# Fitting a minibinder to threonylcarbamoyl-AMP synthase

The surface this binder covers on bacterial threonylcarbamoyl-AMP synthase is made of two helical stretches and their neighboring loops, where aromatic and aliphatic side chains lie among arginines and other polar groups. The 75-residue minibinder meets it with four strands and a few loop residues.

Target sequence: MSGQLTQAARIIQKGGVVAYATEYCFGLGCDPMNRAAVLRILRLKRRPVQKGLLLIAANVEQLAPYVDDIPPAVLATWPGPYTWLLQPRDGVPGWITGEHARIALRVTAHAQAAALCKTVGMAIVSTSANRAGAEPTRSFRDTVRRFQGEVDYILPGRVGDAPAPTPIRDAITGELVRPG

Starting binder: GPTEEQVRKVWKDFYAYLESEEIEPGPGEIELYAFLDEDGDVEVFFFSFEDADGDSLYVFFDVEESRFALNIFRN

Predicted starting complex, target first:
Amino acid sequence: MSGQLTQAARIIQKGGVVAYATEYCFGLGCDPMNRAAVLRILRLKRRPVQKGLLLIAANVEQLAPYVDDIPPAVLATWPGPYTWLLQPRDGVPGWITGEHARIALRVTAHAQAAALCKTVGMAIVSTSANRAGAEPTRSFRDTVRRFQGEVDYILPGRVGDAPAPTPIRDAITGELVRPG
Amino acid sequence: GPTEEQVRKVWKDFYAYLESEEIEPGPGEIELYAFLDEDGDVEVFFFSFEDADGDSLYVFFDVEESRFALNIFRN
Repeated sequence: MSGQLTQAARIIQKGGVVAYATEYCFGLGCDPMNRAAVLRILRLKRRPVQKGLLLIAANVEQLAPYVDDIPPAVLATWPGPYTWLLQPRDGVPGWITGEHARIALRVTAHAQAAALCKTVGMAIVSTSANRAGAEPTRSFRDTVRRFQGEVDYILPGRVGDAPAPTPIRDAITGELVRPG
Repeated sequence: GPTEEQVRKVWKDFYAYLESEEIEPGPGEIELYAFLDEDGDVEVFFFSFEDADGDSLYVFFDVEESRFALNIFRN
């Protein structure tokens, strides 16, 4: 795999913050179980901890620390551009779930994002690369301009073809929370 | 991709940038990558190396703006 991907993964494993491309926009990522790294992302975005975070993974096995059971209907959408709200496992930290009774998860079909998760060996935080309600960056060049000096590493890459952020649906109630 | 002239110039400018920032590269290899636009022209040059203190440095050069940017990951 490229040296760039290996560097991004090493930084995440050591508690760093990395910007990387996803289906729609660049995201900010870190080890979800590293509280300091998560809080650093929240400060960069000026995002309240109460709103919770989305995690992406390369495969369902990487979600095991966060959920016990995944409905077959959810599994059928993954890998894919579909984010689901699921029942979190006992002990999932509050800095991930925020004030919600749910955890937001996606098994991404974006090749480089999936390769990053595989190389890190874990699901990672995925939140749009923006601050204070600004539009997220959607190119490597813009991400460098906006986040140089703010994150530990910016993984060169291209966003996918999604026309909007992924839809979010509650797997328990069936509610469409974000239409995509 | 980048021309031989572009590569020569960006290396020269990179070392001038390191000197201006008082950054001393370590003994390891400095890797250079080129991130291309849709036409195959270089959009950003990207240098990856360790400095003399062993920290990981990532230096980006935006070709259009002729401007360097730096990220450091402390080891």

Every structure and binding outcome described here comes from computation rather than experiment.

In the starting model, one target helix presents Q4, Q7, R10, I11 and K14, and the other presents F140, R141, V144 and R145. A target loop running from Q148 to R158 supplies most of the remaining surface. Each mutant below changes one binder residue and is compared with the current lead, the best design so far.

## 1. E43K

The E43K mutant's affinity for the target is estimated to be lower than that of the starting design. Binder E43, on strand 2, rests against target R141, and with lysine there the model finds no reliable placement for the binder. Putting a positive charge beside an arginine is a plausible cause. The starting design remains the current lead.

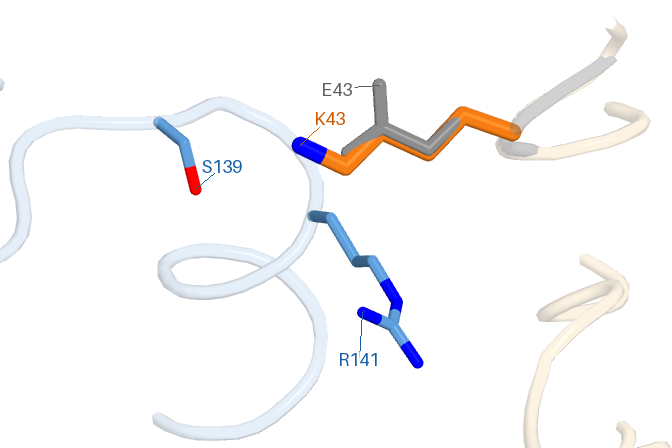
E43K laid onto the earlier design's pose, with the old side chain in gray, the new one in orange, and target S139 and R141 in blue. Each close-up shows one of several predicted models, with close polar atoms joined by dashes; the text counts only contacts that most of the models share.

## 2. E43Q

Following E43Q, the target is predicted to be bound less well than by the current lead. Glutamine keeps roughly the shape of the glutamate that meets target R141, yet the docking becomes uncertain. Since both neutralizing and reversing the charge hurt, the negative charge itself probably matters, and E43 stays.

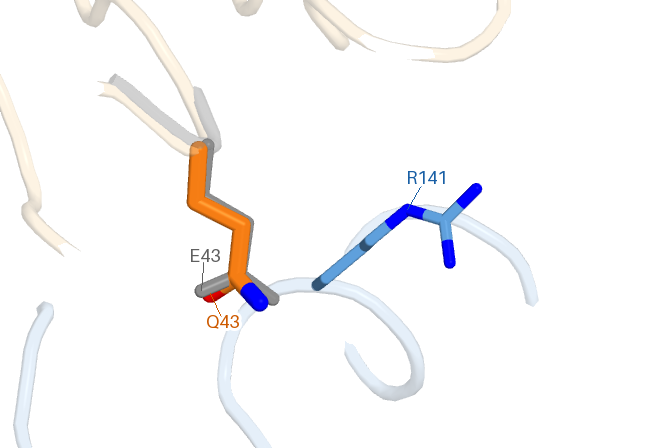
E43Q beside target R141.

## 3. Y58R

Y58R is a probable impairment to predicted binding. Binder Y58, on strand 3, hydrogen bonds to target Q7 and lays its ring against Q7, I11 and Y153. The arginine mutant yields no trustworthy complex and is set aside. A flexible, charged chain may be a poor partner for the target's isoleucine and tyrosine.

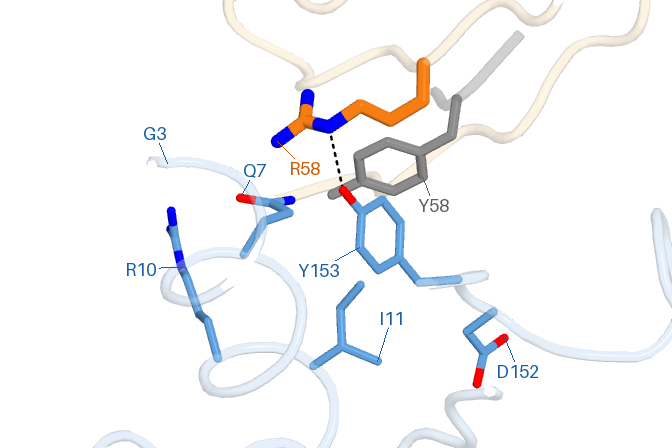
Y58R among target Q7, R10, I11, D152 and Y153.

## 4. E64Q

Estimated affinity for the E64Q mutant falls below that of the current lead. Binder E64 reaches from a loop to touch target R141 and form a salt bridge with it. Glutamine cannot make that charge pair, which may be why the mutant has no well-defined binding position. The glutamate is retained.

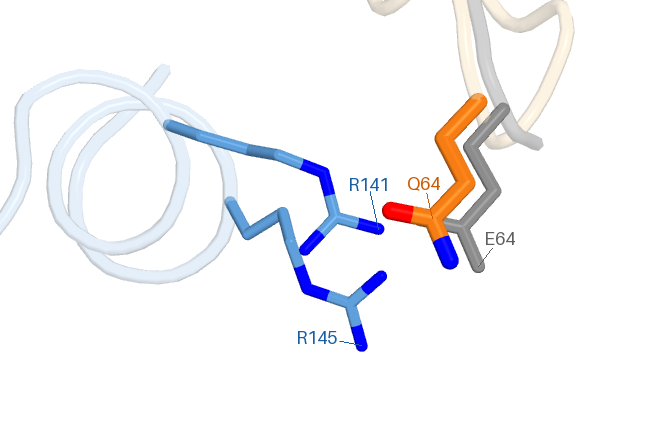
E64Q with target R141 and R145.

## 5. F73H

After F73H, the binder is expected to hold the target more weakly than the current lead does. Binder F73, on strand 4, lies against target I11, K14 and D152, while the histidine version cannot be placed with confidence. Its smaller, more polar ring is probably worse at covering the isoleucine and the hydrocarbon stem of the lysine. F73 stays.

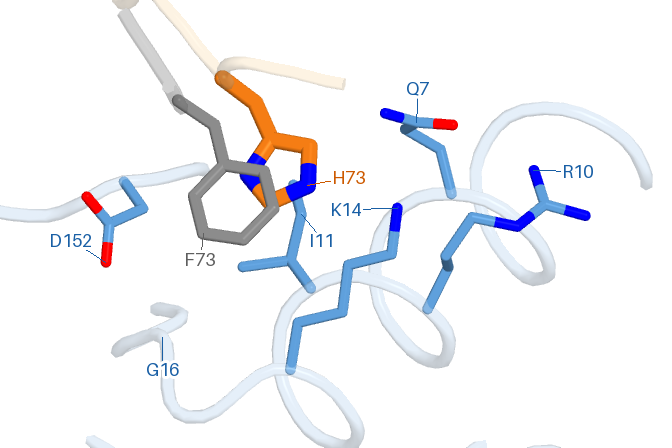
F73H near target Q7, R10, I11, K14 and D152.

## 6. Y58L

The prediction for Y58L is a likely setback. Leucine offers a nonpolar side chain where the binder's tyrosine meets target Q7, I11 and Y153, but no dependable complex emerges. Being hydrophobic seems insufficient here, perhaps because a short, branched chain lacks the reach and flat face of the ring. The current lead is unchanged.

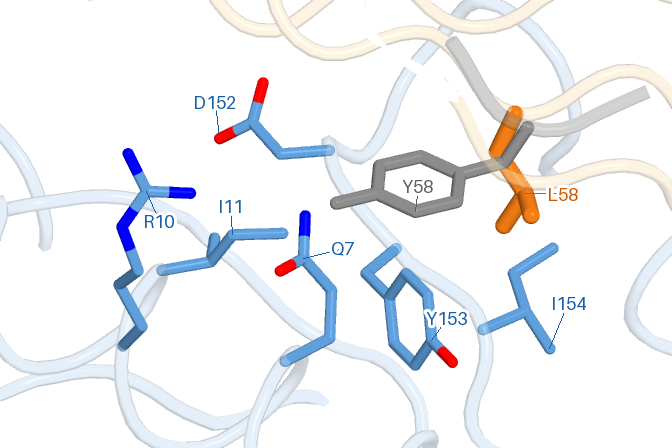
Y58L with target Q7, R10, I11, D152, Y153 and I154.

## 7. I72Y

The I72Y mutant has a lower computed affinity than the current lead. Binder I72, on strand 4, only grazes target D152, yet a tyrosine there leaves the whole binding arrangement in doubt. The contacts do not explain this result, and the mutation is dropped.

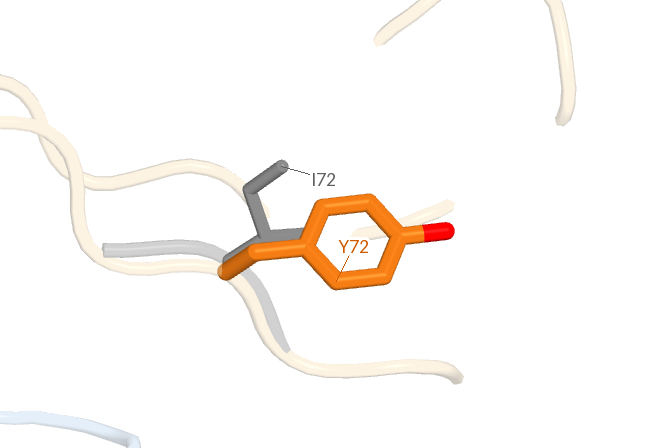
I72Y, with no target residue close enough to be drawn.

## 8. D62E

With D62E, modelled binding is worse than for the current lead. Binder D62, on strand 3, sits against target R141 and forms salt bridges with both R141 and R145. Glutamate preserves the charge, but the model no longer settles on a convincing complex. The extra methylene may carry the carboxylate past the spot that suits these arginines, so aspartate is kept.

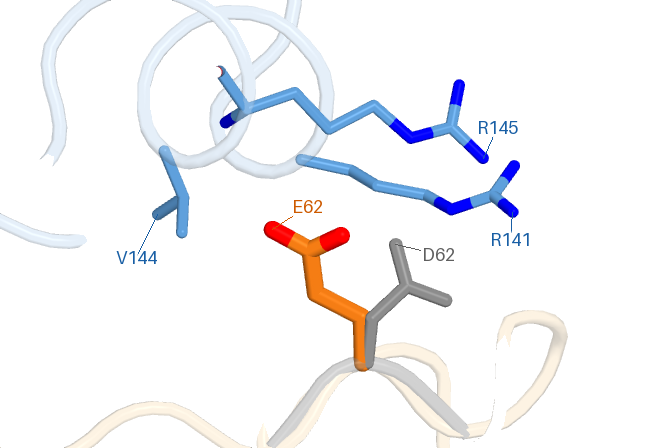
D62E laid onto the earlier design's pose, with target R141, V144 and R145.

## 9. Y58H

Y58H comes out as a probable loss in predicted binding. Histidine keeps an aromatic ring at the position facing target Q7, I11 and Y153, but the mutant's placement is too uncertain to read new contacts from. Its ring may be too small or too polar for this patch. The starting design still leads.

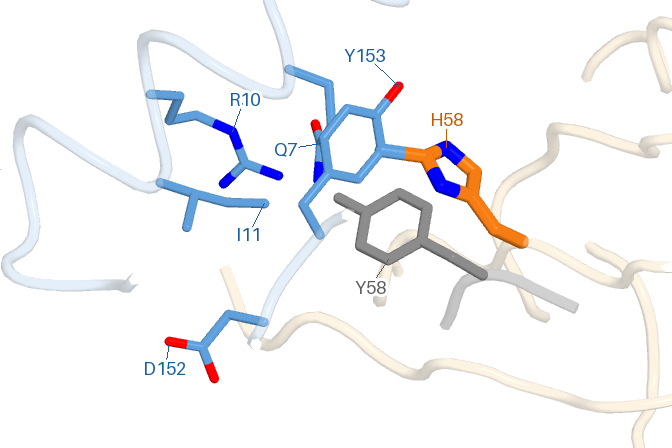
Y58H facing target Q7, R10, I11, D152 and Y153.

## 10. Y58K

The Y58K mutant's affinity is estimated to be below the current lead's. Lysine removes the ring that lay against target Q7, I11 and Y153, and no reliable docking results. As with arginine, a positive charge next to a largely nonpolar patch, with target R10 nearby, is a plausible liability. The mutation is not kept.

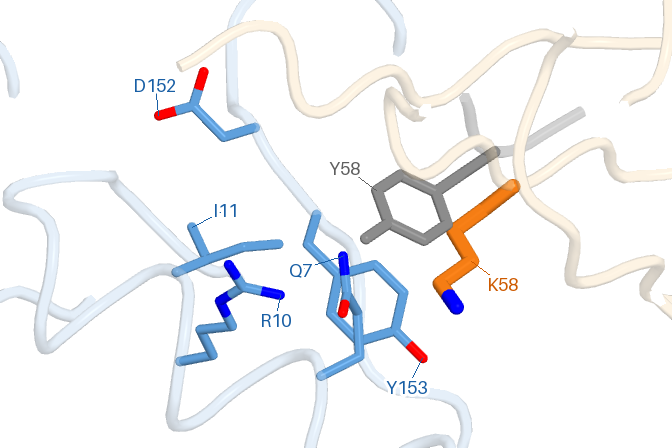
Y58K alongside target Q7, R10, I11, D152 and Y153.

## 11. Y58F

Following Y58F, the target is predicted to be bound far better than by the current lead. Phenylalanine gives up the hydrogen bond to target Q7 while keeping the ring's contacts with Q7, I11 and Y153.

Taken with the arginine, leucine, histidine and lysine mutants, this suggests that the site rewards a flat, nonpolar, six-membered ring. A hydroxyl must shed water to enter an interface, and its bond to target Q7 may not have repaid that cost. The Y58F mutant becomes the current lead.

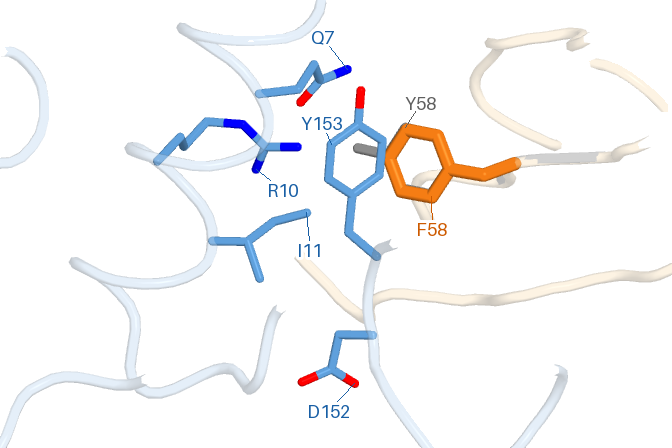
Y58F against target Q7, R10, I11, D152 and Y153.

## 12. V44F

V44F is a probable impairment to modelled binding, and a large one. Binder V44, on strand 2, nestles against target F140 and R141. With phenylalanine, the model produces no credible complex, perhaps because a space that suits valine cannot take a bulky ring. The current lead keeps V44 along with Y58F.

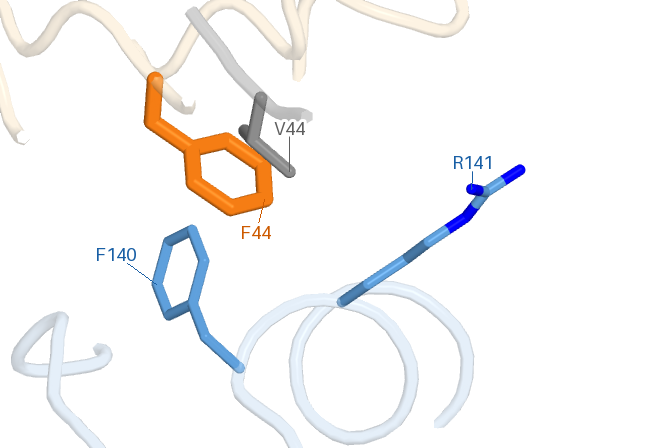
V44F next to target F140 and R141.

## 13. F60Y

The F60Y mutant's affinity is estimated to be far higher than that of the current lead. Binder F60, on strand 3, contacts target F140 and V144. Tyrosine preserves that packing and adds a hydrogen bond to the backbone of target I154. Elsewhere, binder E65 gains packing against target R145, and binder N71 against target D152.

The new hydrogen bond is a likely source of the gain. Removing a hydroxyl helps at binder position 58 and adding one helps at 60, so its value seems to depend on having a well-placed partner. F60Y joins Y58F in the current lead.

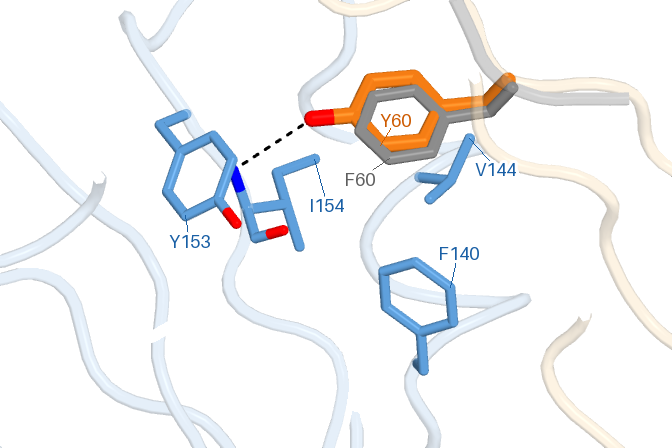
F60Y with target F140, V144, Y153 and I154.

## 14. N71Q

After N71Q, the target is expected to be held less tightly than by the current lead. Binder N71, on strand 4, hydrogen bonds to the backbone of target G149 and touches Q148, V151 and D152. Glutamine keeps that bond and the Q148 contact but loses V151 and D152. A backbone-to-backbone hydrogen bond between binder L70 and target G149 also disappears. The longer side chain may nudge the strand away from the target loop, and N71 stays.

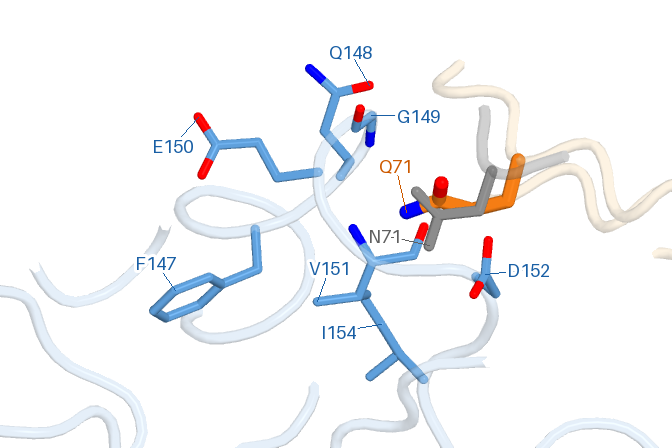
N71Q beside target F147 through D152 and I154.

## 15. F46T

F46T is a probable improvement in predicted binding. Binder F46, on strand 2, lies against target Q4, Y153 and P156, whereas the smaller threonine touches target F140 instead. Binder Y33 now reaches target P156 and binder Y60 gains packing against target I154, although binder N71 loses its contact with target Q148.

Removing the large ring may let its neighbors settle closer to the target, making up for the contacts it supplied. F46T is carried forward.

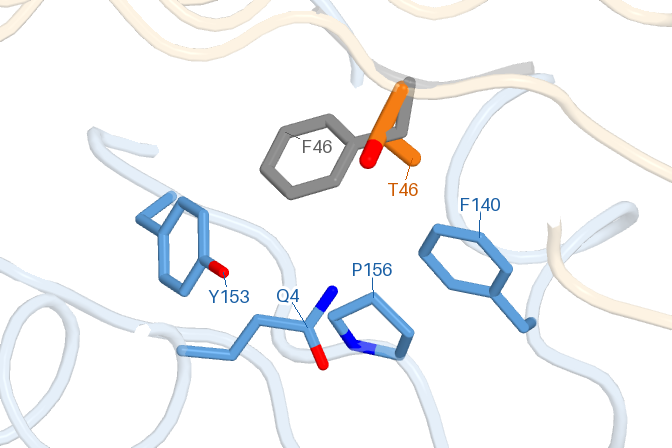
F46T among target Q4, F140, Y153 and P156.

## The resulting design

The best design overall combines F46T, Y58F and F60Y. Its interface is modelled with confidence, and it is predicted to bind far better than the starting design.

Final binder: GPTEEQVRKVWKDFYAYLESEEIEPGPGEIELYAFLDEDGDVEVFTFSFEDADGDSLFVYFDVEESRFALNIFRN

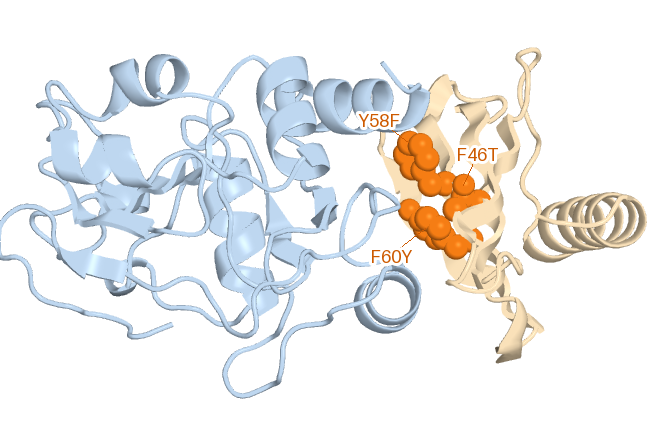
The whole final complex, with the target in pale blue, the binder in pale orange, and the side chains changed by F46T, Y58F and F60Y as orange spheres.

## What this target wants from a binder

The predictions favor aromatic rings matched to their surroundings. Binder position 58 does best with phenylalanine against target I11 and Y153, while position 60 prefers tyrosine, which covers target F140 and V144 and bonds to the I154 backbone. Binder F73 extends the cover over target I11 and K14. On strand 2, the smaller valine at 44 and threonine at 46 each do better than phenylalanine.

Around target R141 and R145, the models favor negative charge, supplied by binder E43, D62 and E64. Length appears to count as well, with aspartate preferred to glutamate at 62, and asparagine to glutamine at 71 beside target G149. Binder Y33, F35, L36, S56, E65, A69, L70 and N75 also contact the target, but their preferences are untested.

The changes to avoid, on these predictions, are removing the acids at 43 or 64, lengthening the side chains at 62 or 71, and introducing bulky rings at 44 or 72. Histidine is disfavored at both 58 and 73, as are leucine and positively charged side chains at 58.